# Side-chain changes in a minibinder against impA

The target is protein impA from Acidithiobacillus.

Target sequence: MALDSTTLAKVELTVMQPHPDAPKSALPLFLSKVTAGLPAQVDDTVHDYVDLNDYCLPHPESSFLLRVSGQSMLGAGIHDGDLLVVDRSSKPKSGQVVIAALDGEFTVKRLARQGQAVQLVAENPEYPSIKVRPDQMFMIWGVVTFVVHRL

Starting binder sequence: DKEIEELMEEVMEAADDGDYEELIEVLEKLLEKLKGNPKKYRILKLVIRMFKALGGFEKEDVEELIDELKKN

The two are predicted to dock like this:
């Protein structure tokens, strides 16, 4: 059973910004060896250290965080309550997941662009995709680059 | 509407100056003038909320907003 776009739950997006003075919290990322087919005798005493803020925010001054409400993007691995990292530093491209304003409401959808035609694709078969009409108010606010899903 | 067009010019001037407080003040004046146009009112209200949540703006976003408001 599919919901039409006029009955879709309004996605409530809570905007959060990275704290400008957050302390560094570099965590070890072990360079794992593939157990089969690789030489076993690499003495690798160097661990790659990753701060998740640095990893998720290559462009922190152009990035922000949103909390997702709704189920329309389950097929993209985005669940209700997830935290999204949104990057505004580059122009959105077809195939990317975007934050869009359509007729005054925010939504999270996959962008499909073909010439002048714009479609906002839901990643859930129970939700309709939206063809953006020229008379609608439409702005892409940013590109979703990471999802933080709490288990 | 001539008054709306003048406010849009003031919006672009505030954006060119990088003046966040002036930008918000003019955008809120523009919002009041757009109460008779629900589609434009809603998108402008949303954009104002986002600029406030981010504590700032990019000039390019203001340009895109103005382009959208001039449609229809």
């Amino acid at each position: 059973m599919a919901l039409d776009s006029t009955t879709l739950a309004k996605v409530e997006l809570t905007v959060m910004q990275p704290h400008p003075d957050a302390p560094k919290s570099a965590l070890p990322l072990f360079l794992s060896k593939v157990t089969a087919g690789l030489p076993a005798q690499v003495d690798d005493t160097v661990h790659d250290y990753v701060d998740l803020n640095d990893y998720c925010l290559p462009h922190p001054e152009s990035s922000f965080l949103l909390r997702v409400s709704g189920q329309s993007m389950l097929g993209a691995g985005i669940h209700d309550g997830d935290l999204l990292v949104v990057d505004r530093s580059s122009k959105p491209k077809s195939g990317q997941v975007v934050i869009a304003a359509l007729d005054g409401e925010f939504t999270v959808k996959r962008l499909a662009r073909q010439g002048q035609a714009v479609q906002l694709v839901a990643e859930n078969p129970e939700y309709p995709s939206i063809k953006v009409r020229p008379d609608q108010m439409f702005m892409i606010w940013g590109v979703v680059t990471f999802v933080v899903h709490r288990l | 509407d001539k008054e709306i067009e003048e406010l849009m010019e003031e919006v672009m001037e505030a954006a060119d100056d990088g003046d966040y407080e002036e930008l918000i003040e003019v955008l809120e004046k523009l919002l009041e003038k757009l109460k008779g146009n629900p589609k434009k009112y809603r998108i402008l209200k949303l954009v104002i909320r986002m600029f406030k949540a981010l504590g700032g703006f990019e000039k390019e976003d203001v340009e895109e907003l103005i382009d959208e408001l001039k449609k229809n």

All structures and binding outcomes here come from computational prediction, and none has been measured in an experiment.

## Glu64Ser

What happens when the binder's Glu64, in helix 4, is shortened to serine?

Result: Predicted binding is essentially unchanged. Glutamate rests against the target's Met139, while serine only grazes it, which suggests that this contact contributes little. The starting binder remains the reference, the design that each change is made on and compared with.

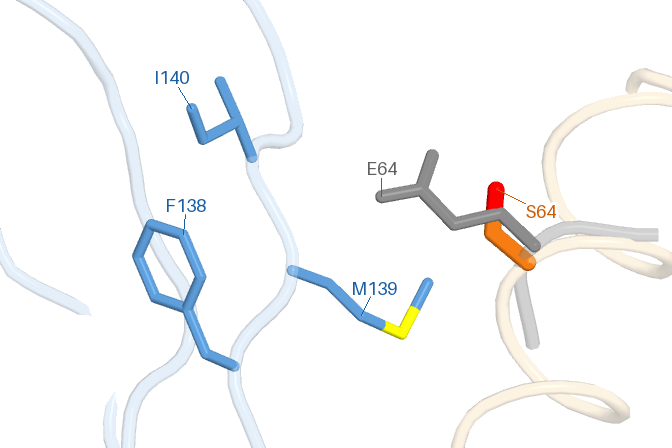
Glu64Ser beside the target's Phe138, Met139 and Ile140, with the old side chain gray, the new one orange and target residues blue. Each close-up shows one of several predicted models, with close polar atoms joined by dashes; some don't hold up in repeat predictions, and the text doesn't count them.

## Glu64Lys

Does reversing the charge at the same position matter?

Result: This design ties with the reference in silico. Lysine lies against the target's Met139 as glutamate does, and the binder's Val47 also reaches that methionine. The site appears indifferent to the sign of the charge, and Glu64 stays.

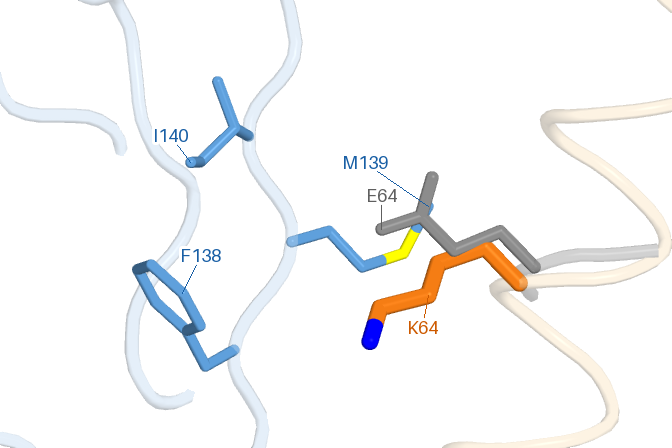
Glu64Lys with the target's Phe138, Met139 and Ile140.

## Leu65Asn

Can the binder's Leu65, also in helix 4, give way to a polar asparagine?

Result: The change brings a predicted loss and is dropped. Leucine makes a hydrophobic contact with the target's Met139, whereas asparagine cannot be placed reliably. An amide may be a poor partner for methionine, but the uncertain structure leaves the cause open.

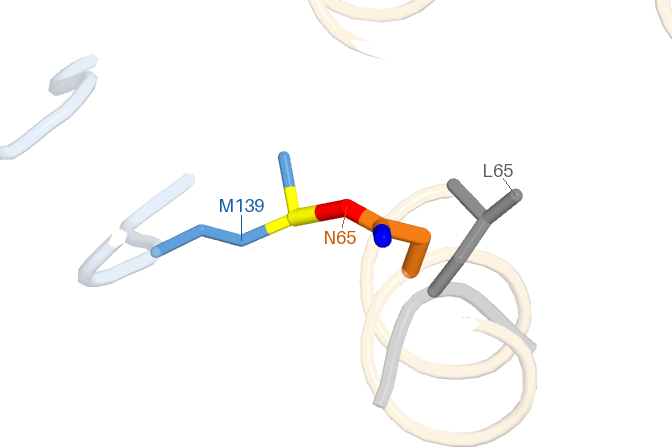
Leu65Asn with the target's Met139.

## Glu58Arg

What does arginine do in place of Glu58, in the binder's loop between helices 3 and 4?

Result: The design outperforms the reference in silico and takes its place. Glutamate only brushes the target's Arg88, but arginine lies against it and hydrogen-bonds to its backbone. Charge alone would argue against bringing these positive groups together, so the new bond and closer fit probably outweigh the repulsion.

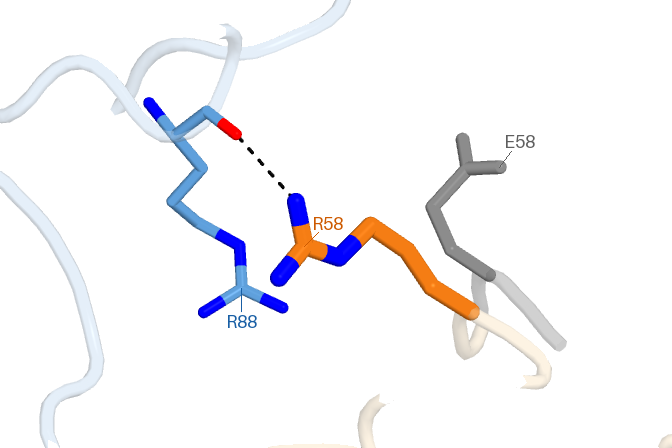
Glu58Arg with the target's Arg88.

## Leu54Asn

How does asparagine fare in place of the binder's Leu54, in helix 3?

Result: It underperforms in silico, so leucine stays. Nonpolar contacts with the target's Val15 and Phe64 are exchanged for a hydrogen bond to its Gln17. Elsewhere, the binder's Lys40 meets the target's Met137, but binder Lys39 loses its salt bridge to target Asp135, and binder Leu46 leaves target Gly104 and Glu105. The new contacts seem not to repay these losses.

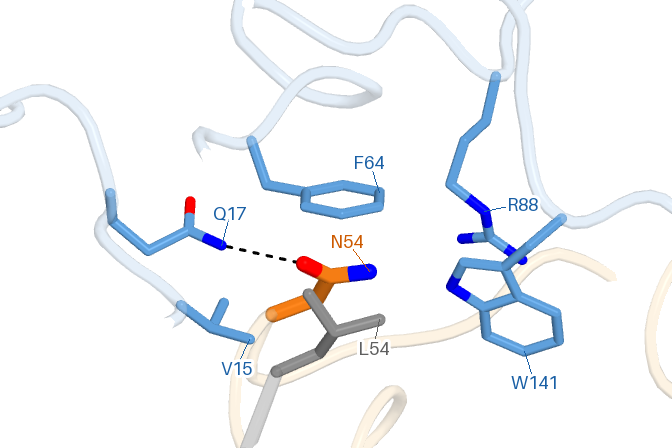
Leu54Asn among the target's Val15, Gln17, Phe64, Arg88 and Trp141.

## Glu64Ser again

Does serine at binder position 64 behave differently on the current reference?

Result: Once more, predicted binding holds level, and the change is not kept. Serine retains only a faint contact with the target's Met139. The binder's Lys71 gains hydrogen bonds to the backbone of the target's Pro134 and Gln136, with no evident net benefit.

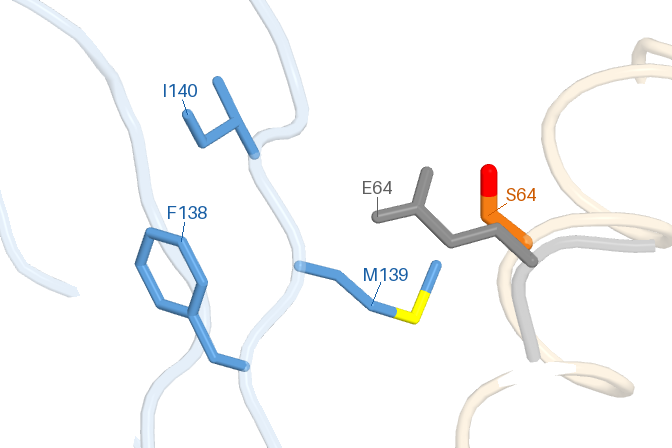
Glu64Ser near the target's Phe138, Met139 and Ile140.

## Glu68Ala

What if the binder's Glu68, one turn farther along helix 4, is trimmed to alanine?

Result: A predicted loss follows, and Glu68 is retained. Its carboxylate accepts a hydrogen bond from the backbone of the target's Phe138, in a strand. Alanine's methyl group cannot do this and merely skims the target's Met137, so the missing bond is the likely cost.

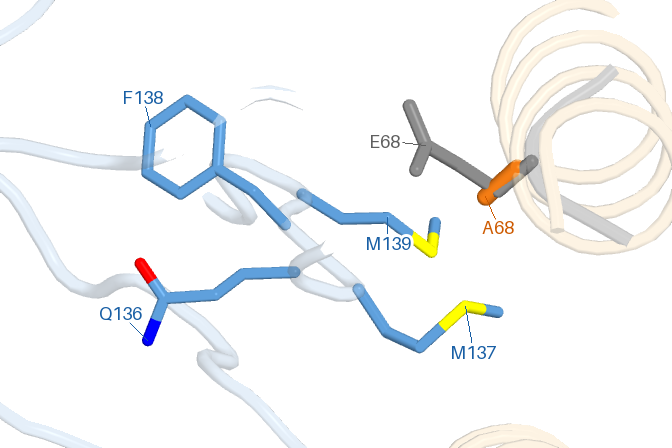
Glu68Ala with the target's Gln136, Met137, Phe138 and Met139.

## Glu64Ala

How does the same trimming play out at the binder's Glu64?

Result: The prediction shows no real difference, and the reference stands. Alanine, like serine, hardly reaches the target's Met139. Glutamates a single turn apart can thus have quite different roles, since the one at position 64 appears dispensable.

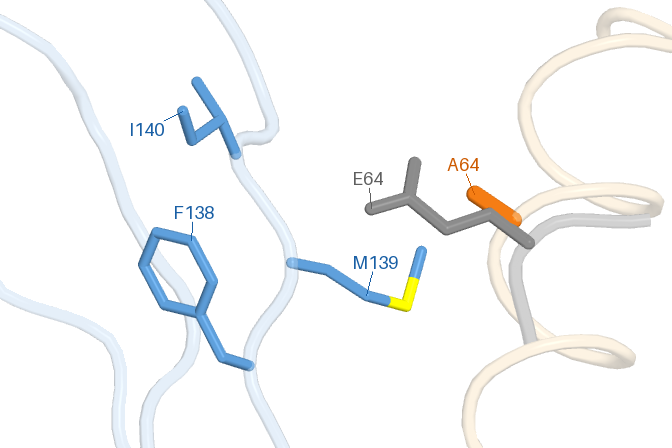
Glu64Ala with the target's Phe138, Met139 and Ile140.

## Met50Gln

Can glutamine, which is similar in length, stand in for the binder's Met50 in helix 3?

Result: The predicted loss is large, and the change is discarded. Methionine nestles among the target's Phe64, Phe106 and Trp141, while glutamine yields no dependable placement. Aromatic rings suit a flexible, nonpolar side chain and probably offer an amide too little to make up for leaving water.

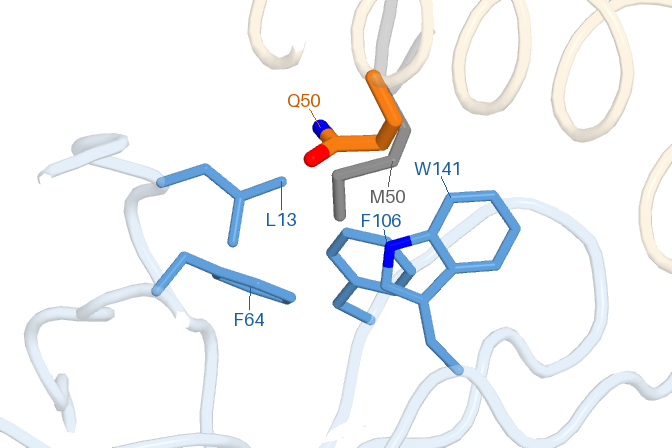
Met50Gln among the target's Leu13, Phe64, Phe106 and Trp141.

## Leu54Glu

What does a negative charge do at the binder's Leu54?

Result: The design performs on a par with the reference in silico, and Leu54 stays. Glutamate gives up the target's Val15 and Phe64 but forms a salt bridge with its Arg88. That pairing may compensate for the lost hydrophobic contact in a way that asparagine's hydrogen bond does not.

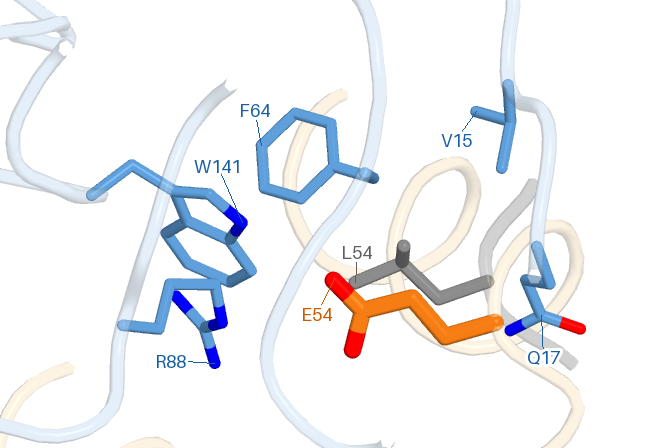
Leu54Glu among the target's Val15, Gln17, Phe64, Arg88 and Trp141.

## Arg58His

How does histidine compare with arginine at position 58 of the binder's loop?

Result: Histidine underperforms in silico and is not adopted. It makes only a glancing contact with the target's Arg88, without the backbone hydrogen bond, probably because it is shorter. The binder's Lys39 also moves away from the like-charged Arg133 of the target, but any relief seems insufficient.

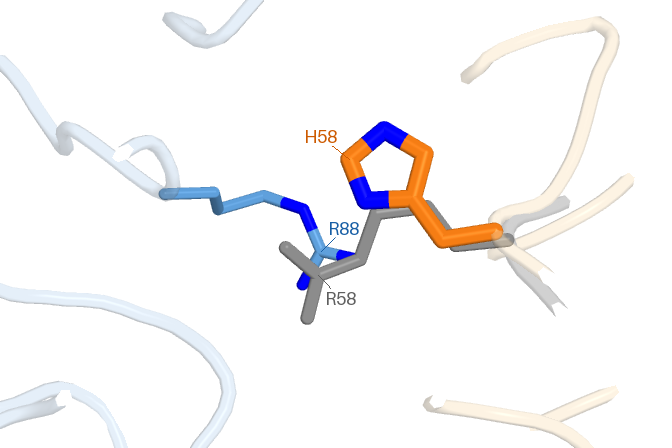
Arg58His with the target's Arg88.

## Ile43Gln

What happens when the binder's hydrophobic Ile43, in helix 3, becomes glutamine?

Result: There is a predicted gain, and this design becomes the reference. Isoleucine sits against the target's Met137 and Met139. Glutamine keeps the Met137 contact and adds a hydrogen bond to the backbone of the target's Gly104, in a loop, which plausibly explains the gain. The binder's Lys71 also bonds to the backbone of target Pro134 and Gln136, although those bonds bring no gain when they accompany Glu64Ser.

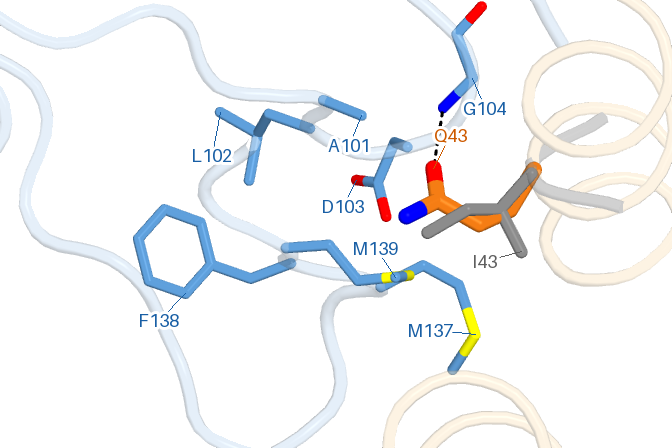
Ile43Gln with the target's Asp103, Gly104, Met137 and Met139.

## Phe51Tyr

What is the effect of adding a hydroxyl to the binder's Phe51, in helix 3?

Result: The design underperforms in silico, so Phe51 remains. Either ring rests on the target's Trp141, and the hydroxyl finds no hydrogen-bond partner on the target. In the binder's helix 4, Leu69 gains contact with target Met137, Lys71 loses it, and Glu68 no longer lies against target Phe138. These shifts give no clear explanation.

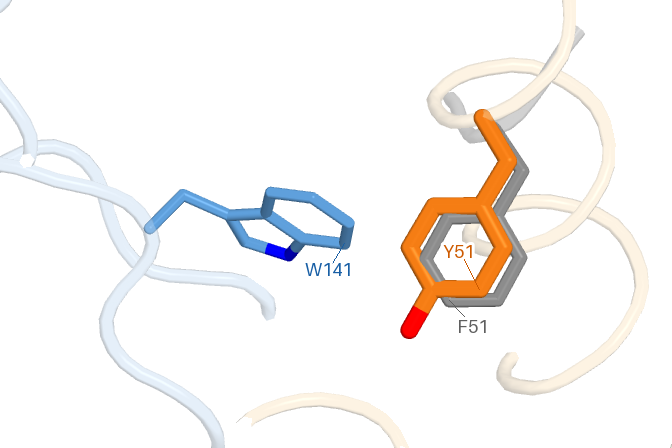
Phe51Tyr with the target's Trp141.

## Lys39Phe

How does an aromatic ring do in place of the binder's Lys39, in helix 3?

Result: Neither a gain nor a loss is predicted, and Lys39 stays. Lysine forms a salt bridge with the target's Asp135 but sits near its positive Arg133. Phenylalanine sheds both interactions and leans on the target's Asp103, while the binder's Gln43 settles against target Gly104. The effects may roughly cancel.

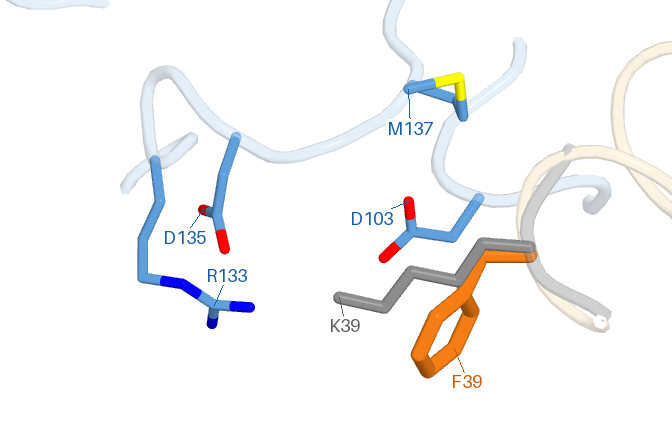
Lys39Phe with the target's Asp103, Arg133, Asp135 and Met137.

## Met50Arg

Can arginine's long side chain do the job of the binder's Met50?

Result: It underperforms by a wide margin in silico and is set aside. Methionine here touches the target's Leu13, Val15, Phe64, Phe106 and Trp141, of which arginine keeps only Trp141. The binder's Leu54 gains contact with target Gln17, while binder Lys71 loses its hold on target Pro134 and Met137. Together with the glutamine result, this suggests a pocket that needs a nonpolar occupant.

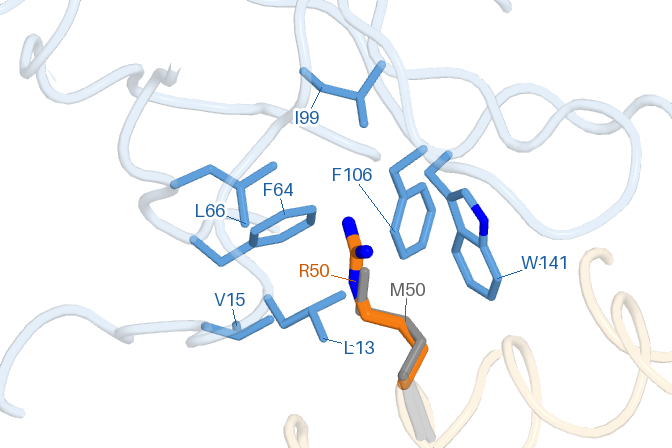
Met50Arg among the target's Leu13, Val15, Phe64, Phe106 and Trp141.

## Asp61Tyr

What follows from replacing the binder's Asp61, in helix 4, with tyrosine?

Result: The outcome is a predicted loss, and Asp61 is kept. Tyrosine contacts the target's Arg88 and Trp141 and hydrogen-bonds to the Trp141 backbone, but aspartate's salt bridge to Arg88 is gone. The binder's Arg58 also loses its bond to the Arg88 backbone, and binder Glu68 eases off target Phe138. Aspartate may help the two arginines lie together by offsetting their charge.

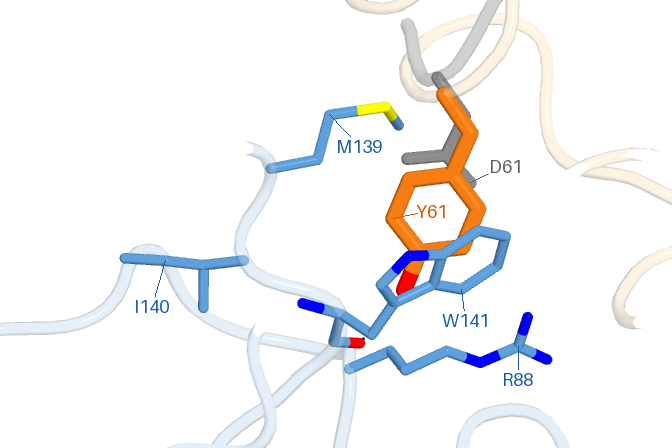
Asp61Tyr with the target's Arg88, Met139, Ile140 and Trp141.

## Arg58Phe

How does an uncharged phenylalanine fare at the binder's Arg58?

Result: This design underperforms the reference in silico, so Arg58 stays. The ring lies against the target's Ser62 and Arg88, and the binder's Lys39 picks up target Met137. Phenylalanine removes the repulsion but cannot hydrogen-bond to the Arg88 backbone. Glutamate and histidine also lack that bond here, which points to it as arginine's advantage.

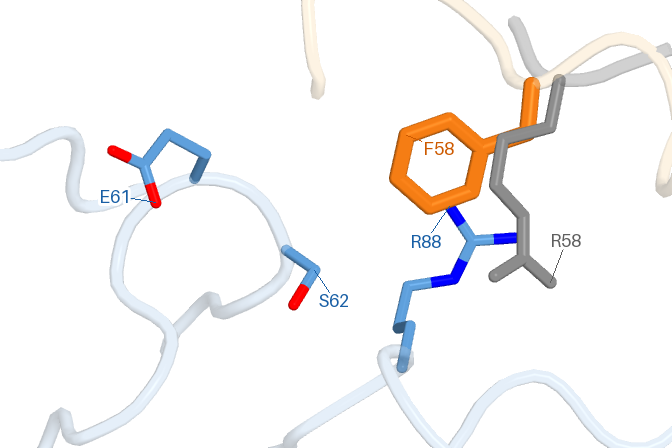
Arg58Phe with the target's Glu61, Ser62 and Arg88.

## Gln43Ser

What happens when the binder's Gln43 shrinks to serine?

Result: Serine delivers a predicted gain and is carried forward. Like glutamine, it hydrogen-bonds to the backbone of the target's Gly104 and touches its Met137. The binder's Glu68 and Leu69 now reach Met137 too, while binder Lys71 leaves it and binder Leu46 leaves target Ala101. A shorter side chain may make the same bond with less loss of flexibility, though the contacts do not settle the reason.

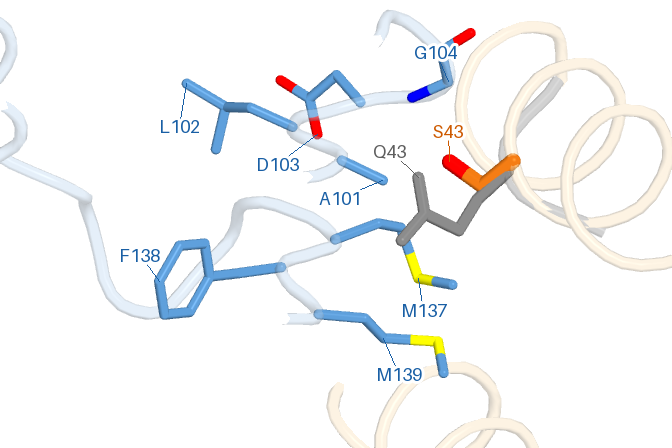
Gln43Ser with the target's Asp103, Gly104, Met137 and Met139.

## What impA wants from a binder

The best design carries Ile43Ser, reached by way of glutamine, and Glu58Arg. It far outperforms the starting binder in silico, and its interface is predicted with confidence.

Final binder sequence: DKEIEELMEEVMEAADDGDYEELIEVLEKLLEKLKGNPKKYRSLKLVIRMFKALGGFRKEDVEELIDELKKN

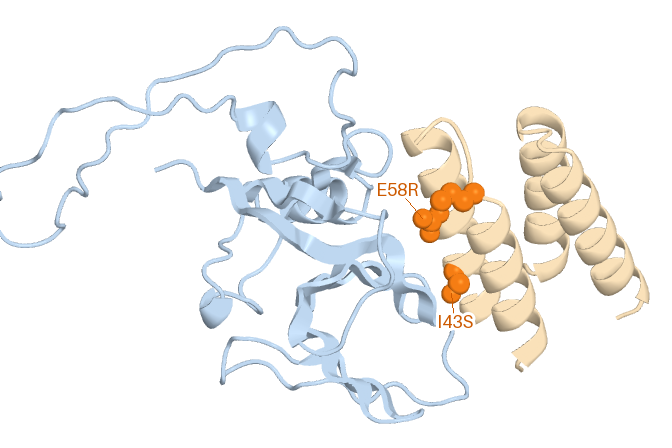
The final complex, with the target pale blue, the binder pale orange and the side chains that differ from the start as orange spheres.

The predictions favor a nonpolar center on the binder's helix 3. Met50 fills the pocket formed by the target's Leu13, Val15, Phe64, Phe106 and Trp141, flanked by the binder's Leu46, Val47, Phe51 and Leu54. Polar or charged replacements for Met50 are the main thing to avoid, with the largest predicted losses. Phenylalanine is preferred to tyrosine at binder position 51, and leucine to asparagine at 54 and 65, although glutamate is tolerated at 54.

Around that center, the predictions favor side chains that hydrogen-bond to the target's backbone: a small polar serine at binder position 43 for Gly104, arginine at 58 for Arg88, and glutamate at 68 for Phe138. The binder's Asp61 adds a salt bridge to Arg88. Trading these bonds away is disfavored, even for a ring that touches more of the target.

The predictions leave the most freedom at binder position 64, which accepts small or oppositely charged residues, and at 39, where phenylalanine does about as well as lysine.